User: A cysteine sits among leucines and an isoleucine on a helical face of my target, a DUF1353 domain-containing protein from Desulfovibrionaceae.

Target sequence: MNLIAPESYLVASQAERAAVVNGCGPGGWRVDLIPDHLCGLDISEACNIHDWQYHEGKDRQAADVTLYLNLCIVVLCHGGPLEPLRLGAALVMYRAVRECGARFFGAQR

Starting nanobody: QVQLQESGGGLVQAGGSLRLSCAASGTIDNIFLMGWYRQAPGKEREFVAAIFYNGTIVYADSVKGRFTISRDNAKNTVYLQMNSLKPEDTAVYYCAVNIFDAEPEYAEFYWGQGTQVTVSS

Here is the predicted structure of the unmutated complex.
């Protein structure tokens, strides 16, 4: 299963990615708002891509849409009886980053 | 509002093939994904296949290599080519469409009425 990511993320070394990503968010409060799993489903790679896009600071709406797309891909690939709940949770996470993410967008404040 | 019209179901012998179609109409400017679910009697509805707006395709493990999803963007129609059918594939097949708009934020799933697929042994 391949998630959607900008080329800059795909060509980056493991060290470059590790310097930027915090799993499901940069800093403490955003990690608490964006969990590293979705109703028991591991979403770490989707969050890593989102963190990378936020660090680059190019297009916040595009980064947030990419997160939602990747969460839907992960949820559908997994399937199971929790799929409807997980799809709903993916939308809630999208709305959370739209409402609360602006102060974390960009390389430095 | 989105309307979904499914077609192509029927009775087929094991090993046979069917092609399902689902046409979307109405307020369809922002289709995020189109796909197929199925439900056998006494079982939960399960995911079969989906195609996302960017062309990403996802299959359930049980159908990989046998089913092929495709889309005609001009007609807003998704197809499911089902080959090497097994009795276990017997179910009502439902078309699903997700509409997603980033601004204003809007997401909605739409479901078709279903089309029966019966695979005899």

Advisor: That is the target's Cys72, numbering each chain sequentially rather than by an antibody scheme. All structures and outcomes here are computed predictions, untested by experiment.

User: The binder's Phe52, in CDR2, rests against the target's Leu69, Cys72, Ile73 and Leu76. How does Phe52→Arg compare with the starting design in affinity?

Advisor: It is predicted to fall far short, and no reliable pose emerges. A charged side chain probably suits this hydrophobic patch poorly.

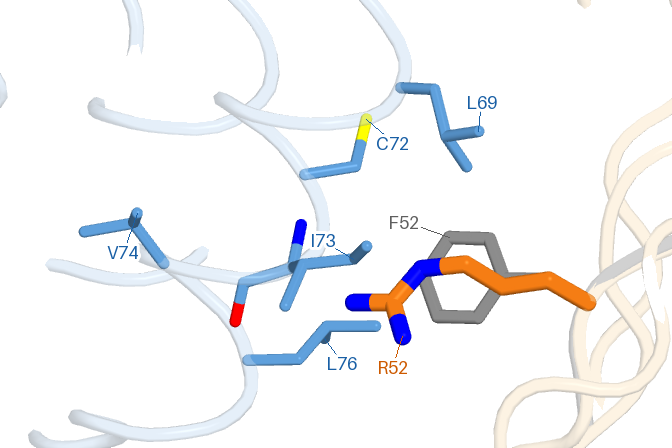
Phe52→Arg overlaid on the earlier pose near Leu69, Cys72, Ile73 and Leu76, with the old side chain gray, the new one orange and target residues blue. Only one of the repeated predictions is pictured each time, with dashes for its possible hydrogen bonds; the text goes by what most predictions agree on, which may be fewer bonds.

User: Val58 in CDR2 touches the target's Leu76 and Cys77. Is binding worse or better with Val58→Thr?

Advisor: Neither; predicted binding is about unchanged, so valine stays. Threonine keeps Cys77 but loses Leu76, and small gains in CDR3 may compensate.

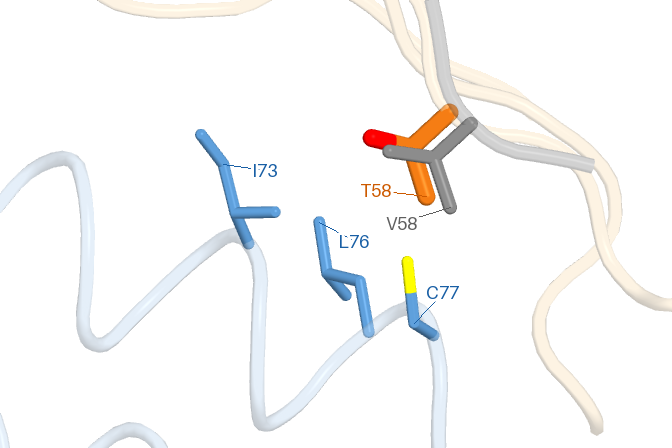
Val58→Thr beside the target's Ile73, Leu76 and Cys77.

User: Ala102 in CDR3 contacts the target's Gln61. Could Ala102→Pro give a tighter hold?

Advisor: Yes, the modelled hold is tighter, and this variant becomes the working design. Proline reaches the target's Val65 as well as Gln61, and the binder's Glu105 gains a salt bridge to the target's Arg95. The ring may help by stiffening the loop.

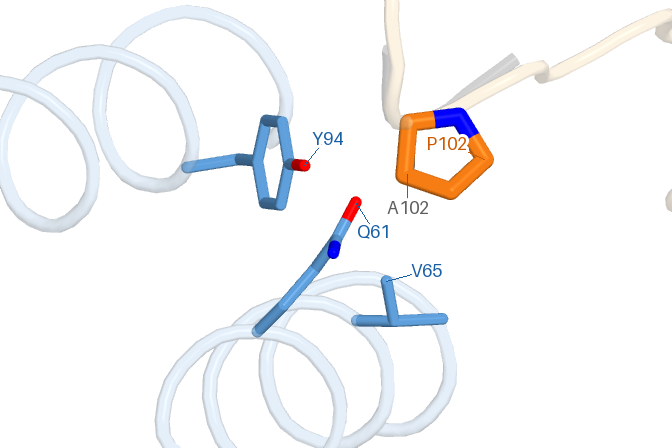
Ala102→Pro with the target's Gln61, Val65 and Tyr94.

User: Its neighbour Glu103 now only grazes the target's Gln61. How does Glu103→Asp compare?

Advisor: It outperforms the working design in predicted affinity and is carried forward. Aspartate keeps the charge and the same faint contact, so the contacts leave the gain unexplained.

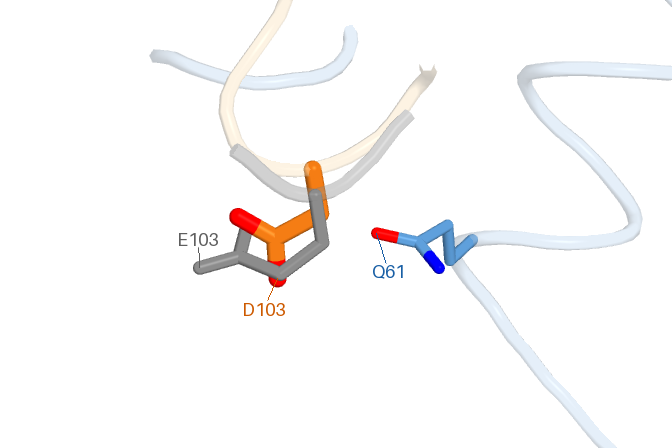
Glu103→Asp near the target's Gln61.

User: Glu105 in CDR3 lies against the target's Tyr94 and Arg95, forming that salt bridge. Is binding worse or better with Glu105→Gly?

Advisor: Better, by prediction, so glycine joins the working design. Its backbone hydrogen-bonds to Arg95, though the salt bridge goes, as does the binder's Pro102 packing on Gln61 and Val65. Perhaps a long polar side chain fits awkwardly here, costing more than its contacts return.

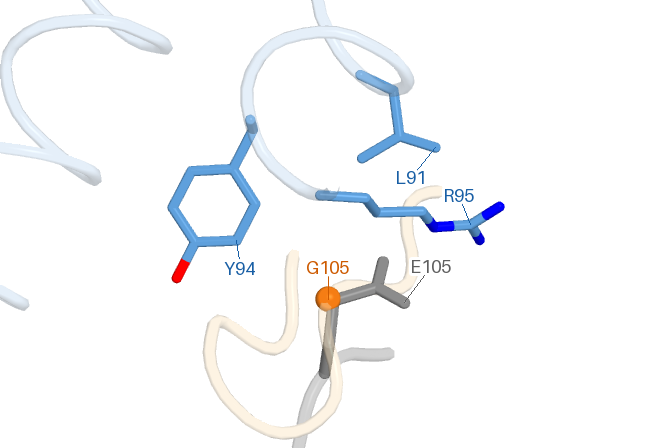
Glu105→Gly beside the target's Leu91, Tyr94 and Arg95.

User: Phe32 in CDR1 covers the target's Tyr68, Leu69 and Cys72. Could Phe32→Arg tighten the hold?

Advisor: No, the computed hold is far looser. Arginine merely brushes the target's Val65 and Leu69, and the binder's Phe52 loses Cys72 and Leu76. The two phenylalanines seem to work together on this nonpolar surface.

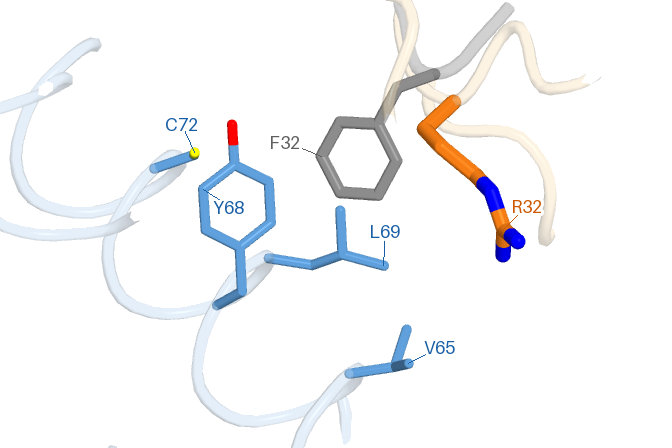
Phe32→Arg with the target's Val65, Tyr68, Leu69 and Cys72.

User: How does Phe32→Ile together with Pro102→Arg compare? Phe32 has those same contacts, and Pro102 makes a backbone hydrogen bond to the target's Tyr94.

Advisor: The pair falls far short in predicted affinity. Isoleucine keeps Tyr68 and Leu69 but misses Cys72. Arginine retains the Tyr94 bond, adds one to Gln61, and contacts Gln61 and Val65. Losing the aromatic ring or proline's rigidity could be responsible; this variant cannot separate them.

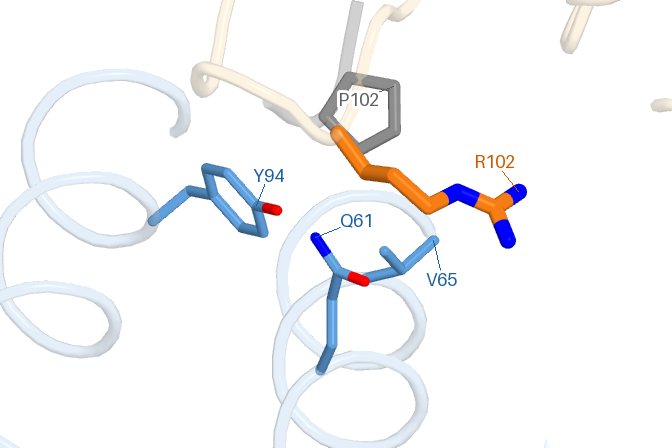
Pro102→Arg near the target's Gln61, Val65 and Tyr94.

User: Asn98 in CDR3 hardly reaches the target's Tyr68. Is binding worse or better with Asn98→Lys?

Advisor: Much worse, in the prediction. Lysine makes just as little contact, but the pose moves: the binder's Phe52 and Val58 lose Leu76, and its Thr56 trades Ile73 for Ile4. A long, charged side chain here may disturb how the binder seats.

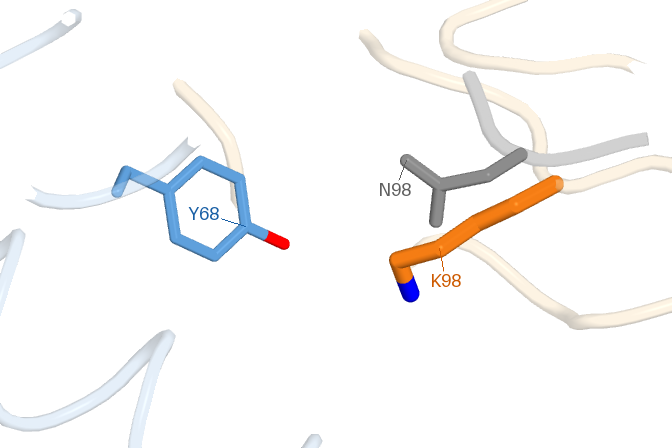
Asn98→Lys near the target's Tyr68.

User: Tyr106 in CDR3 skims the target's Arg95. Could Tyr106→Thr give a tighter hold?

Advisor: No, the expected hold stays similar, and tyrosine remains. Threonine only brushes Leu91 and Arg95, suggesting that this side chain contributes little.

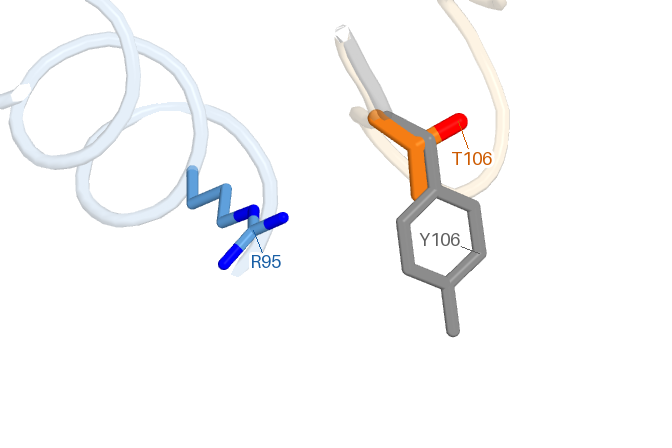
Tyr106→Thr beside the target's Arg95.

User: Gly105 bonds through its backbone to the target's Arg95. How does Gly105→Val compare?

Advisor: It closely matches the working design in predicted affinity, and glycine stays. Valine exchanges the bond for packing against Tyr94 and Arg95. A compact side chain apparently fits, so glycine's flexibility seems dispensable.

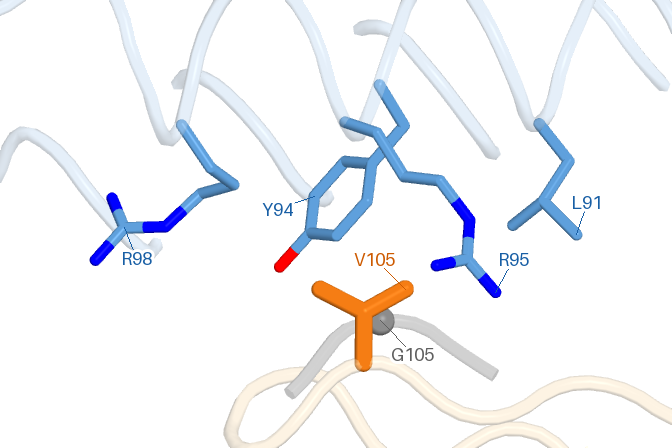
Gly105→Val with the target's Leu91, Tyr94, Arg95 and Arg98.

User: Thr56 in CDR2 sits on the target's Ile73, and Gly105 still has its Arg95 bond. Is binding worse or better with Thr56→Arg plus Gly105→Asn?

Advisor: Far worse, as modelled, with no dependable pose. Arginine would bring bulk and charge to the hydrophobic patch, but the asparagine could also be the cause.

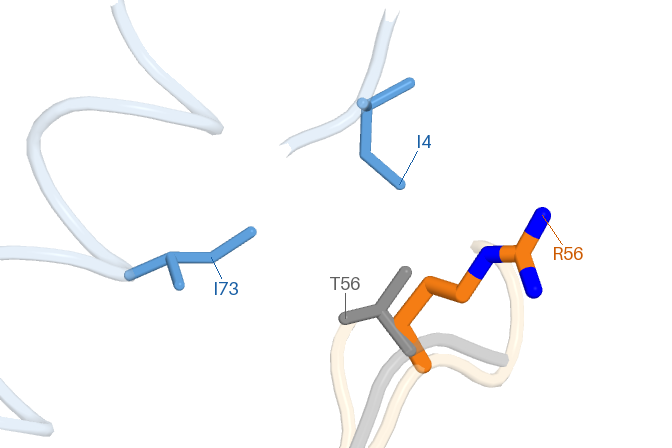
Thr56→Arg overlaid on the earlier pose near the target's Ile4 and Ile73.

User: Phe100 in CDR3 spans the target's Val65, Tyr68, Leu91 and Tyr94, while Phe32 covers Tyr68, Leu69 and Cys72. Could Phe32→Tyr with Phe100→Thr tighten the hold?

Advisor: No, a much looser hold is predicted, and the binder finds no convincing placement. Threonine is probably too small to span those residues, and tyrosine adds a hydroxyl that may be hard to bury. Either could explain the loss.

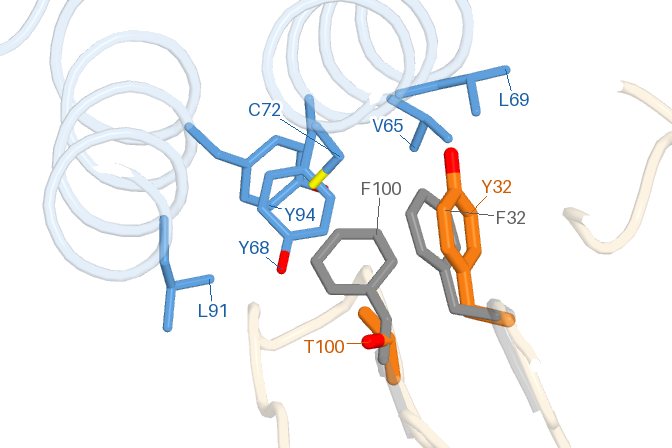
Phe100→Thr and Phe32→Tyr overlaid on the earlier pose among the target's Val65, Tyr68, Leu69, Cys72, Leu91 and Tyr94.

User: Leu33 in CDR1 grazes the target's Leu76, and Phe109 in CDR3 leans on Leu87. How does Leu33→Val with Phe109→Leu compare?

Advisor: Predicted affinity is about level, so neither mutation is kept. Both smaller residues lose steady contact with the target, while the binder's Tyr53 picks up Leu69. The lost contacts appear dispensable.

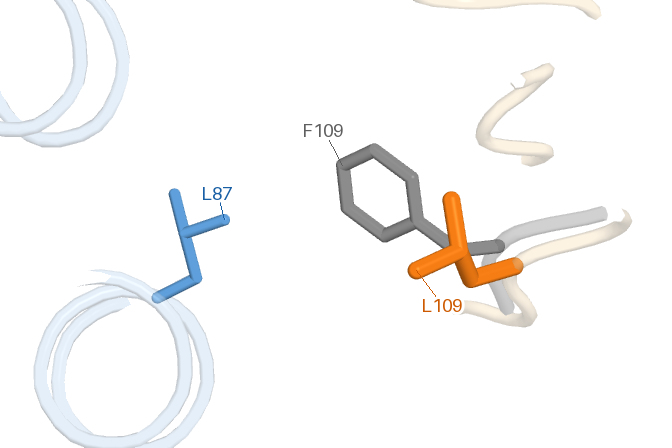
Phe109→Leu near the target's Leu87.

User: Is binding worse or better with Gly105→His, at the residue whose backbone bonds to the target's Arg95?

Advisor: Worse, according to the prediction. Yet histidine keeps that bond, lies against the target's Tyr94, Arg95 and Arg98, and hydrogen-bonds to Glu99. As with glutamate, fitting a larger polar side chain may cost more than the extra contacts provide.

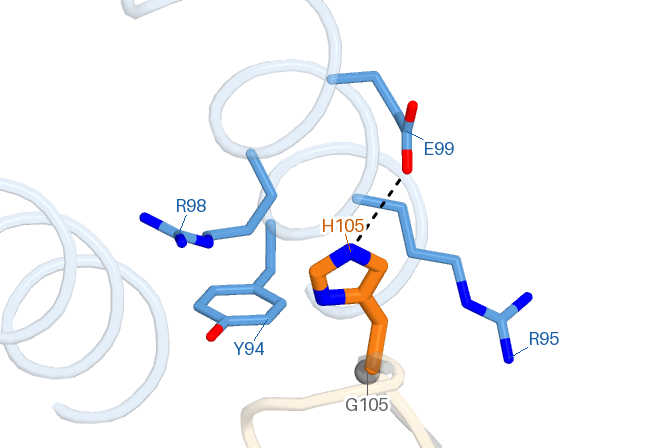
Gly105→His with the target's Tyr94, Arg95, Arg98 and Glu99.

User: Asn98 is just within reach of the target's Tyr68, and Phe109 rests on Leu87. Could Asn98→Val with Phe109→Trp give a tighter hold?

Advisor: Yes, the computed hold is tighter, and both enter the working design. Valine has no lasting target contact, and tryptophan stays on Leu87. The binder's Tyr53 gains Leu69 while its Phe100 loses Leu91. Valine may steady the base of CDR3, or the larger ring may cover Leu87 better; neither can take sole credit.

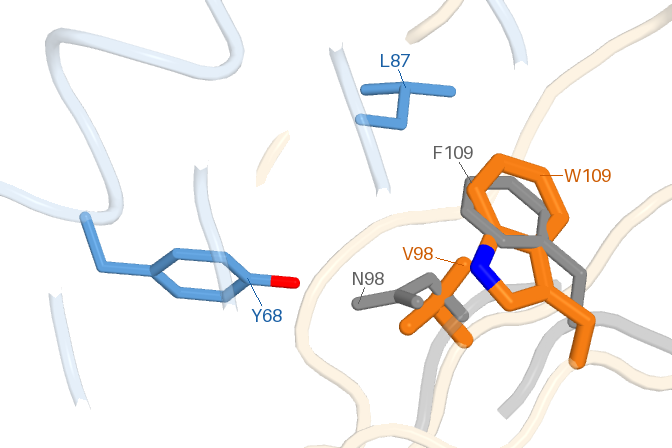
Phe109→Trp and Asn98→Val with the target's Tyr68 and Leu87.

User: Ile57 in CDR2 makes no consistent target contact. How does Ile57→Leu compare?

Advisor: The two match closely in predicted affinity, and isoleucine stays. Leucine also lies clear of the target, which likely explains the indifference.

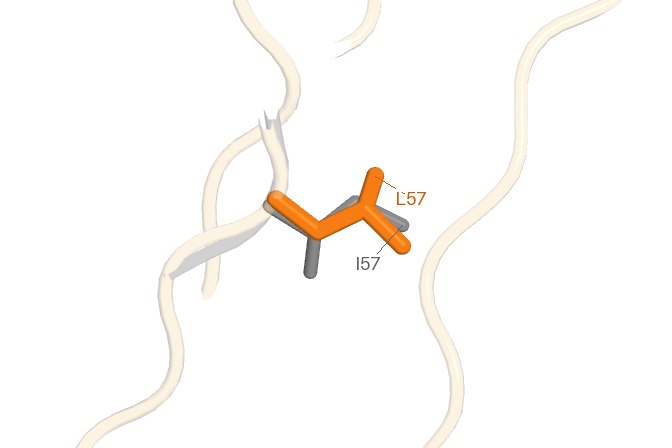
Ile57→Leu, with no target residue close enough to draw.

User: Phe52 still covers the target's Leu69, Cys72, Ile73 and Leu76. Is binding worse or better with Phe52→Asn?

Advisor: Predicted binding is far worse. Asparagine holds only Leu69, and the binder's Phe32 loses Cys72, Thr56 loses Ile73 and Val58 loses Leu76. With arginine also faring badly, this position appears to need a large nonpolar group that anchors its neighbours.

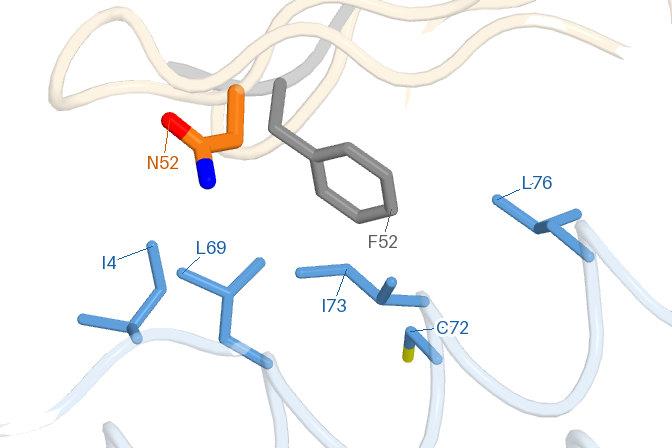
Phe52→Asn with the target's Ile4, Leu69, Cys72, Ile73 and Leu76.

User: Which design is best overall?

Advisor: The one carrying Asn98→Val, Ala102→Pro, Glu103→Asp, Glu105→Gly and Phe109→Trp, all in CDR3. It is predicted to bind far better than the start, with a confidently modelled interface.

Its sequence: QVQLQESGGGLVQAGGSLRLSCAASGTIDNIFLMGWYRQAPGKEREFVAAIFYNGTIVYADSVKGRFTISRDNAKNTVYLQMNSLKPEDTAVYYCAVVIFDPDPGYAEWYWGQGTQVTVSS

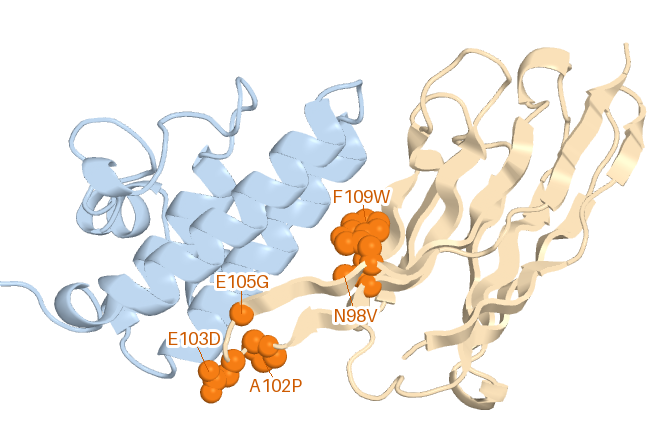
The whole final complex, target pale blue and binder pale orange, with side chains that differ from the start as orange spheres.

User: What does this target want from a binder?

Advisor: The predictions favor hydrophobic cover across its helices. The binder's Phe32 and Phe52 carry the core, over the target's Tyr68, Leu69, Cys72, Ile73 and Leu76, flanked by the binder's Phe47, Tyr53, Thr56 and Val58. Phe100 extends that cover to the target's Val65 and Tyr94, though its importance is never isolated. The framework's Tyr37 adds a hydrogen bond to the target's Glu83.

In CDR3, they favor proline at 102, aspartate over glutamate at 103, glycine or valine at 105, and Val98 paired with Trp109, whose ring rests on the target's Leu87. Positions 57, 58 and 106 tolerate the substitutions tried.

They argue against arginine at 32 or 52, a small polar residue at 52, lysine at 98, and larger polar side chains at 105, even when these add a salt bridge or hydrogen bond.